Swapping residues in a nanobody against a DUF3846 protein

The target is a DUF3846 domain-containing protein from Gammaproteobacteria: MSVAIKFEIKGTPTTGYVLFKTYEEIGYNKLASFQQLVGGLIEPVAYIDGAVLLMNENALNDGLLAWRVPPELERIVPEHFRVNGHKVLCGPVILVADDGEDYHGFKTVELAENALK

The starting binder is a nanobody, numbered sequentially along its chain: QVQLVESGGGVVQPGRSLRLSCAASGFIDDILAQGWYRQAPGKQRELVARIYVAGGPTNYADSVKGRFTISRDNSKNTMYLQMNSLKPEDTAVYYCAAEVVLEGGPVQTYWGQGTQVTVSS

Folding the sequences together gives this model.
Amino acid sequence: MSVAIKFEIKGTPTTGYVLFKTYEEIGYNKLASFQQLVGGLIEPVAYIDGAVLLMNENALNDGLLAWRVPPELERIVPEHFRVNGHKVLCGPVILVADDGEDYHGFKTVELAENALK
Amino acid sequence: QVQLVESGGGVVQPGRSLRLSCAASGFIDDILAQGWYRQAPGKQRELVARIYVAGGPTNYADSVKGRFTISRDNSKNTMYLQMNSLKPEDTAVYYCAAEVVLEGGPVQTYWGQGTQVTVSS
């Protein structure tokens, strides 16, 4: 099993916006999986012990939906993402494992969740 | 509703310096990042440099690294671009931009009117 945690906001001004947390399988072509999940070329926005948070490198310029970082991401999102008192991210974001040599999916959902603790 | 006003453009000889300014006003509390873009005739607008309002990393186009410096005076809500060692290739209209994030909406980019920089002998 090779899994990423994905955070993705969905909705409209009429229906409201909901942040979804899902576990996504990382395929054999890891880079293609990462790019498909974030909707573009990847950019690391946060490094933590054994993991990296990836975002679409053009999220700001592409006009993607902004969302308030939930409590479980607060400690790992850098302070420069704070605006008007709250940390925000734009577009889909994924957490993947980082062993110092490359990025890859976590072997289990439990390992992925432990990286967020 | 953010208003951006650039200043500091002009005509200079190669090797000289210019400093661009961009004053921001209006509902500025929601600006996450600001940047300088440039557009030469017949070319697409390109990012030159970006800075985050809250601090953090700055980003530069490869063509300007080591020559240009982006900065911000938060007390004046003014962004600057110090352009040293100017080359004819830097000739363009320079635009300041602000990326505004509102919770639950698309990122909105506001643009200034542009200021012409011409580097020629």

Every structure and outcome here is a computed prediction, unconfirmed by experiment.

Step 1. The first swap is A33V in the binder's CDR1 loop, where alanine just grazes the target's L60. Our calculations indicate that A33V strongly disfavors complex formation, so the starting design remains the parent sequence, the best so far and the base for the next swap. The variant has no reliable placement on the target. Valine adds only two methyl groups, and the contacts do not explain why they cost so much in this sequence.

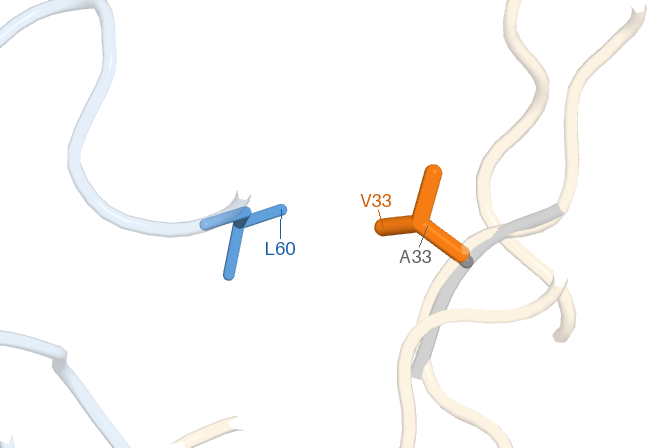
A33V beside target L60, overlaid on the parent's pose, with the old side chain gray, the new one orange and the target blue. Here and below, any dashes link polar atoms that lie close in one sampled model; the description keeps to bonds found in a majority of the models.

Step 2. Y52R replaces a CDR2 tyrosine that rests against the target's H80. The predicted effect on binding, judged against the parent sequence, is a reduction, and tyrosine stays. The arginine variant cannot be positioned with confidence. A tyrosine ring offers histidine a broad, flat surface, which a flexible, charged side chain probably reproduces poorly.

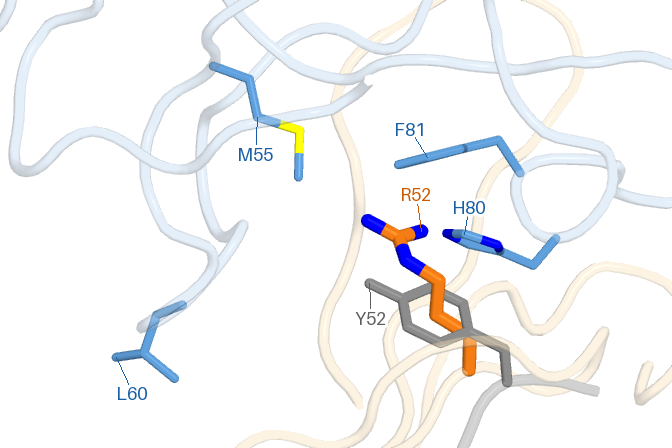
Y52R with target residues M55, L60, H80 and F81.

Step 3. G55R changes a CDR2 glycine at the edge of target H80, while V101A shortens a CDR3 valine that packs against target V88. For this variant, predicted affinity falls sharply relative to the parent sequence, and both swaps are dropped. No dependable complex emerges. Alanine may leave a hydrophobic gap, or arginine may strain a turn that needs glycine's flexibility, but the pair does not separate these effects.

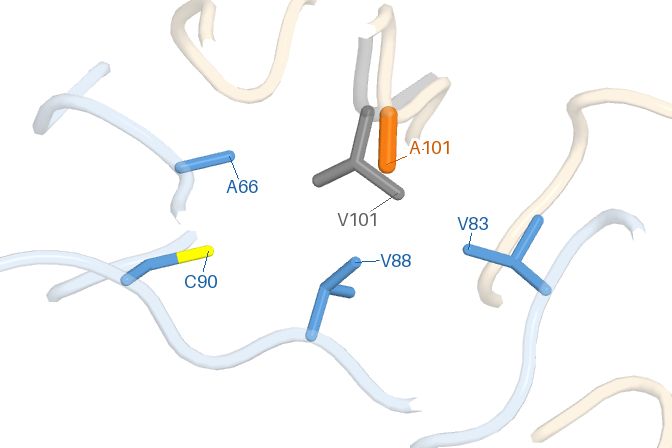
V101A overlaid on the parent's pose, with target A66, V83, V88 and C90.

Step 4. G56M in CDR2 comes with L102F in CDR3. The old residues make only glancing contact, glycine with target H80 and leucine with target A66. Against the target, this form is predicted to perform far worse than the parent sequence, and it is set aside. Its binding geometry is uncertain. Both swaps add bulk, so crowding or a change in loop shape at either site is plausible.

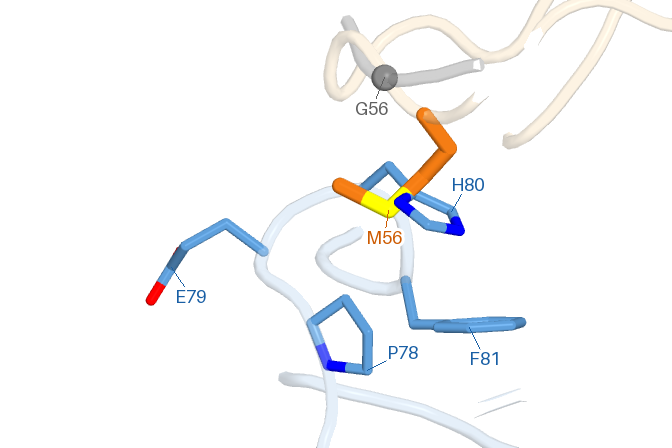
G56M overlaid on the parent's pose, with target P78, E79, H80 and F81.

Step 5. R50L and Y52K alter two CDR2 residues: an arginine hydrogen-bonded to target N61 and the tyrosine lying on target H80. What the pair does, basically, is cut predicted binding severely, so neither is kept. There is no trustworthy arrangement to inspect. Leucine's side chain cannot form hydrogen bonds and lysine has no ring, and either loss could contribute.

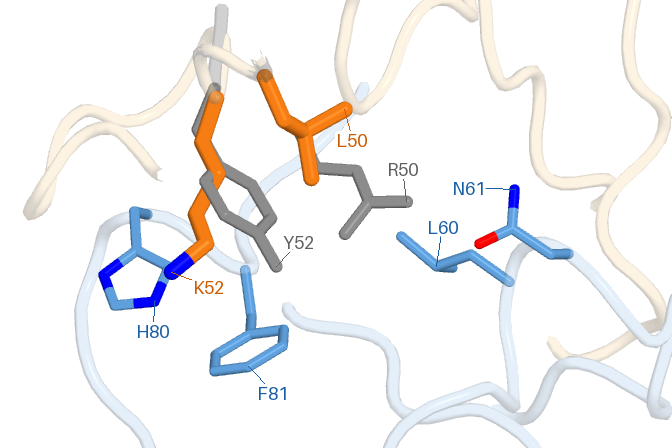
R50L and Y52K overlaid on the parent's pose, with target L60, N61, H80 and F81.

Step 6. P57R replaces a CDR2 proline that also leans on target H80. Our calculations indicate that the swap heavily disfavors complex formation, and proline is retained. The variant finds no convincing position on the target. Proline restricts the backbone while presenting a compact nonpolar ring, and arginine probably gives up both advantages.

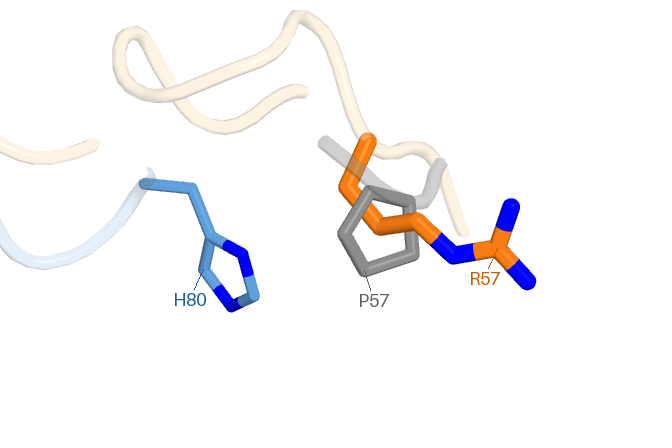
P57R beside target H80, overlaid on the parent's pose.

Step 7. Y52N removes the aromatic ring next to target H80, and P106I replaces a CDR3 proline that skims target G63, L64 and L65. The computed effect on binding is a large reduction, leaving the parent sequence unchanged. New contacts cannot be assigned reliably. Losing the tyrosine fits steps 2 and 5, although a looser CDR3 backbone could matter too.

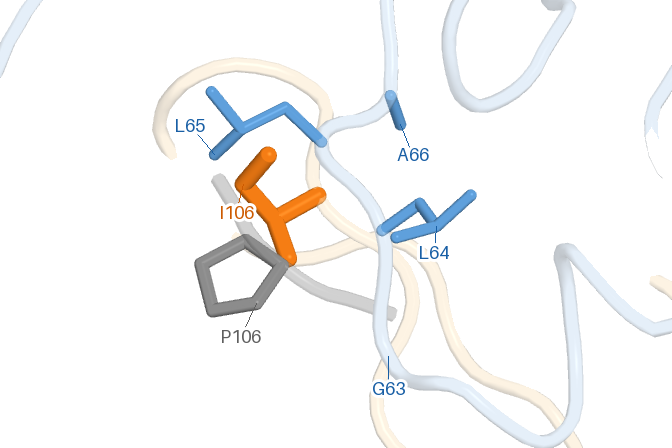
P106I overlaid on the parent's pose, with target G63, L64, L65 and A66.

Step 8. G55K changes only the CDR2 glycine that brushes target H80. For this variant, expected affinity falls far below that of the parent sequence, so glycine stays. No well-defined complex is predicted. Unlike step 3, this isolates position 55, and it suggests that the loop either needs glycine's backbone freedom or cannot accommodate a long, positive side chain here.

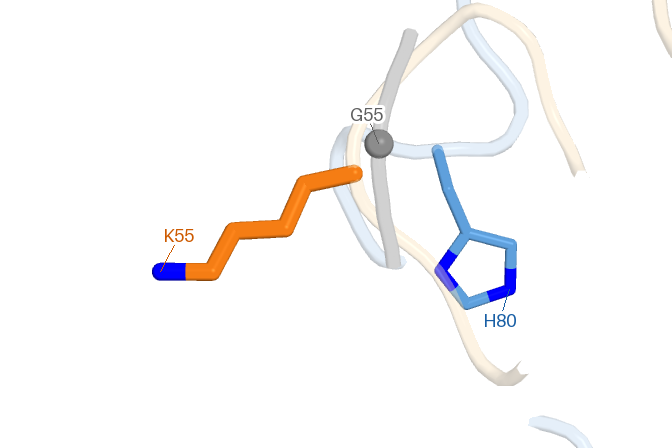
G55K beside target H80, overlaid on the parent's pose.

Step 9. D29Y replaces a CDR1 aspartate in light contact with target V83 and N84, and V101L lengthens the valine on target V88. This form performs far worse than the parent sequence in the prediction, and both swaps are discarded. Its placement is unreliable. Leucine is still hydrophobic, so position 101 may be sensitive to shape, but the new tyrosine could equally be responsible.

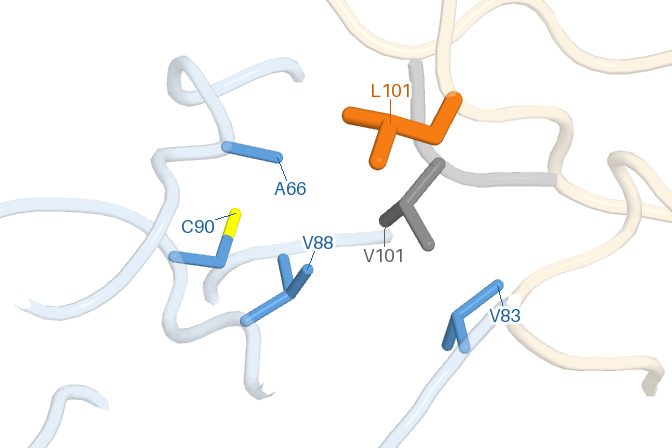
V101L with target residues A66, V83, V88 and C90.

Step 10. P57L returns to the proline packed against target H80, this time with a nonpolar replacement. What P57L does is greatly reduce modelled binding, and the parent sequence stands. Again the binder has no clear seat on the target. Since leucine and arginine both fare badly, proline's shape or backbone constraint probably matters more than hydrophobicity alone.

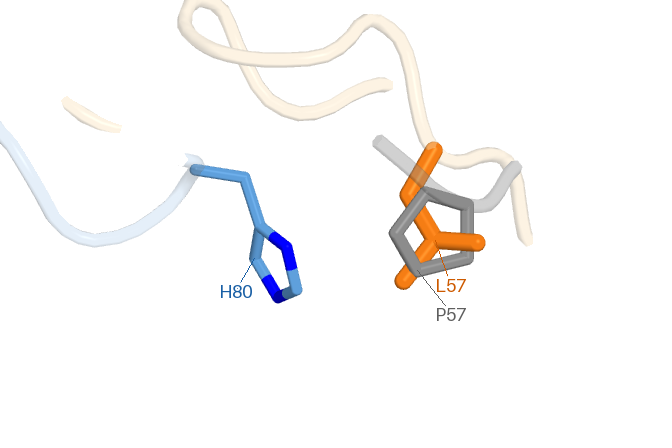
P57L beside target H80, overlaid on the parent's pose.

Step 11. D30N neutralizes a CDR1 aspartate that hydrogen-bonds to target N84, and L102V trims the leucine that grazes target A66. Our calculations indicate that the pair favors complex formation, and this variant becomes the parent sequence. N30 only brushes target V83 and N84, without the hydrogen bond, while V102 still grazes A66. These contacts do not explain the gain, and neither swap can be credited alone.

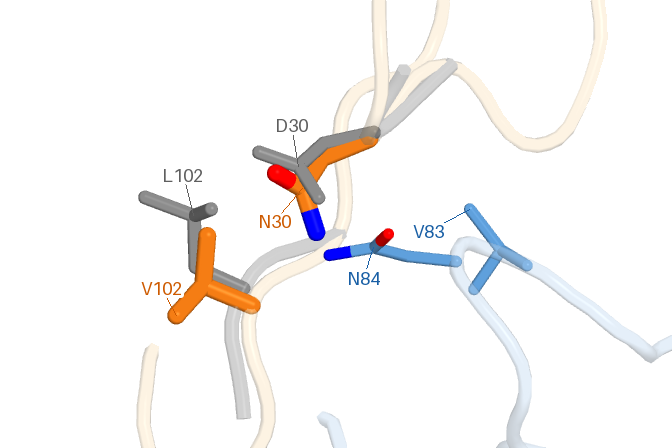
D30N and L102V, with target residues V83 and N84.

Step 12. I31Y puts an aromatic ring in place of a CDR1 isoleucine that lightly touches target V83. The predicted effect on binding, judged against the new parent sequence, is a steep reduction, so isoleucine stays. Tyrosine makes the same faint contact. Elsewhere, binder D29 gains a backbone hydrogen bond with target N84, but binder V101 and V107 lose their packing on target A66 and G63, respectively. The larger residue may shift CDR1 at the expense of CDR3's fit.

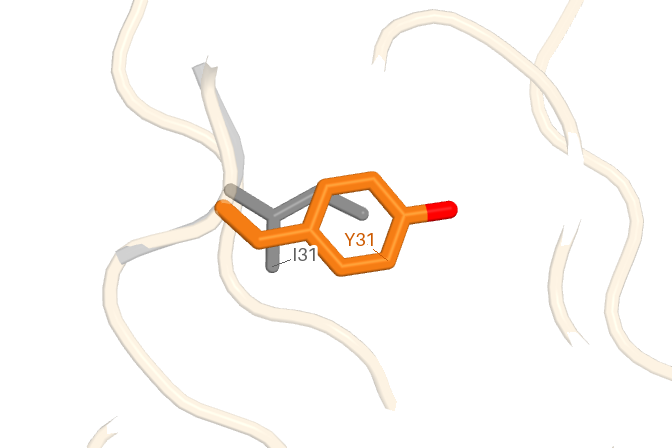
I31Y, with no target residue near enough to be drawn.

Step 13. A54Y enlarges a CDR2 alanine that sits against target H80. Alongside it, V107Q replaces a CDR3 valine that contacts target L60, G63 and C90 and shares a backbone hydrogen bond with L64. Computed affinity falls a long way relative to the parent sequence, and neither swap carries forward. The complex is too uncertain to read. Tyrosine may crowd H80, or glutamine's polar amide may suit the valine's largely nonpolar site poorly.

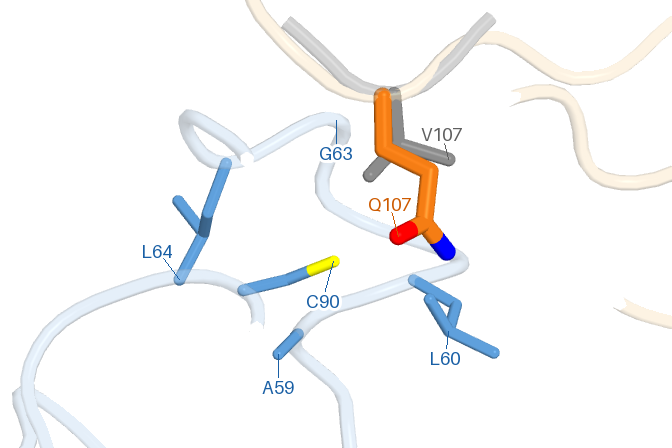
V107Q overlaid on the parent's pose, with target A59, L60, G63, L64 and C90.

Step 14. E99N shortens and neutralizes a CDR3 glutamate that, in the current parent sequence, scarcely reaches target L60 and N61. The E99N form is predicted to perform better against the target, and it becomes the parent sequence. Asparagine packs against L60 and hydrogen-bonds to N61. Binder R50 also gains a salt bridge with target E43, though binder V101 loses its packing on target A66. A small, neutral amide probably fits beside leucine more easily than a charge does, while still offering N61 a polar partner.

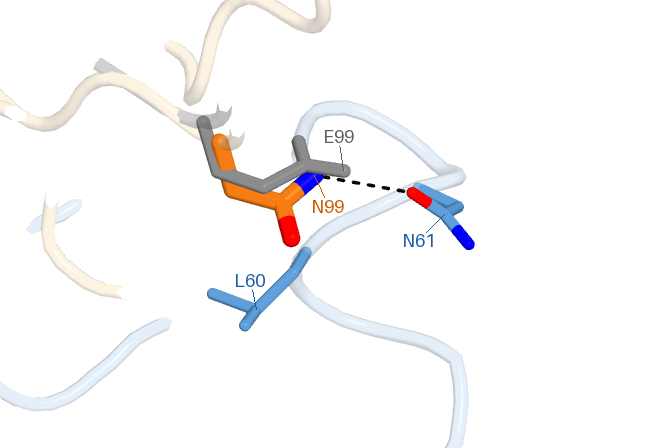
E99N with target residues L60 and N61.

Step 15. A33V is tried again, now alongside N30, N99 and V102, with the alanine still only grazing target L60. What A33V does here is boost predicted binding, and it joins the parent sequence. Valine now sits against L60, binder N30 and L32 gain packing on target V83, and binder E103 gains it on target W67. The swap that was so costly in step 1 therefore depends on its background. Perhaps the shorter N99, which also contacts L60, leaves room for it, but no variant isolates that link.

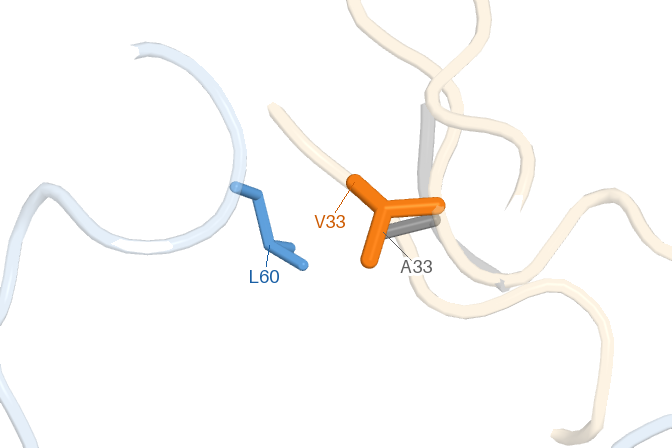
A33V with target residue L60.

Step 16. V101Q replaces the CDR3 valine, now nestled against target V83 and V88. Our calculations indicate that V101Q strongly disfavors complex formation, so valine stays. The variant has no credible bound arrangement. A longer, polar side chain is probably a poor match for two target valines. A preference for a compact hydrophobic residue also fits steps 3 and 9, though each included a second swap.

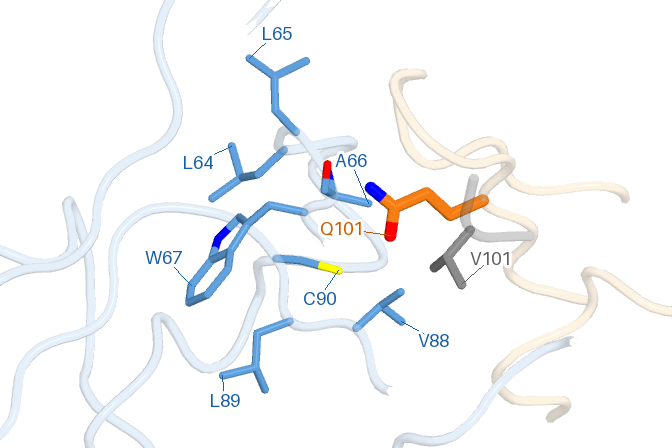
V101Q overlaid on the parent's pose, with target residues including A66, W67, V88 and C90.

Step 17. E103H and P106K change two CDR3 residues, a glutamate lying against target W67 and R68 and a proline that now rests on target L65. The modelled effect on binding is a large reduction, and the parent sequence is kept. Histidine holds no steady contact, and lysine merely skims target G63 and L65. Binder N30 and L32 lose their packing on target V83, with N30 gaining a hydrogen bond to target N84, and binder V101 trades target V88 for A66. Losing either the negative charge near R68 or proline's rigidity could plausibly unsettle both loops.

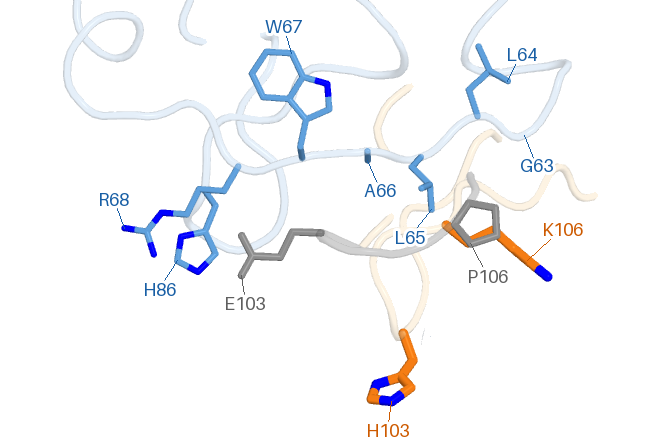
E103H and P106K, with target residues including G63, L65, W67 and R68.

The best design overall comes from step 15 and carries D30N, A33V, E99N and L102V. It is predicted to bind far better than the start, with a confidently modelled interface.

Its sequence is: QVQLVESGGGVVQPGRSLRLSCAASGFIDNILVQGWYRQAPGKQRELVARIYVAGGPTNYADSVKGRFTISRDNSKNTMYLQMNSLKPEDTAVYYCAANVVVEGGPVQTYWGQGTQVTVSS

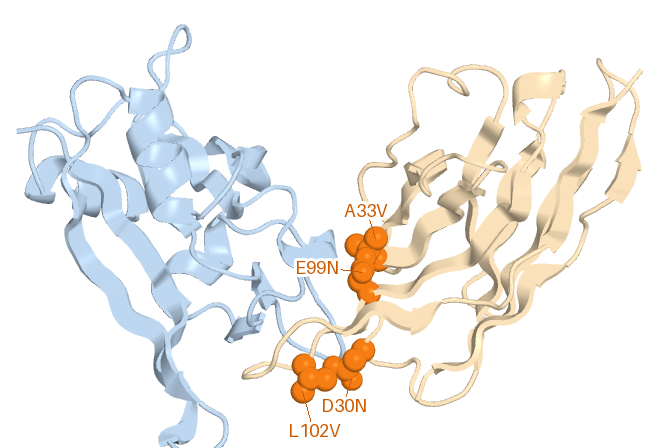
The whole final complex, with the target pale blue, the binder pale orange and the side chains that differ from the start as orange spheres.

The predictions favor a binder that covers the target's nonpolar L60, F81, V83, V88 and C90 with modestly sized hydrophobic side chains. Binder L32, V33, V101 and V107 do this work, although V33 helps only once the other three swaps are present. Polar residues complete the patch: binder N99 and framework Y37 hydrogen-bond to target N61, and binder R50 pairs with target E43. Neutral asparagine is preferred to glutamate at 99, while N30 and V102 are supported only as a pair.

Around target H80, the favored CDR2 keeps an aromatic Y52, a small A54, glycines at 55 and 56, and proline at 57. In CDR3, G104 and G105 form backbone hydrogen bonds with target A66, and V107 forms one with target L64. Binder E103 lies against target W67 and R68, and binder P106 against target L65.

The clearest things to avoid, judging from single swaps, are long positive side chains at binder positions 52, 55 and 57, leucine at 57, tyrosine at 31 and glutamine at 101. On this target, the predictions favor small adjustments of size and charge that preserve the loops' glycines and prolines and keep the hydrophobic contacts snug.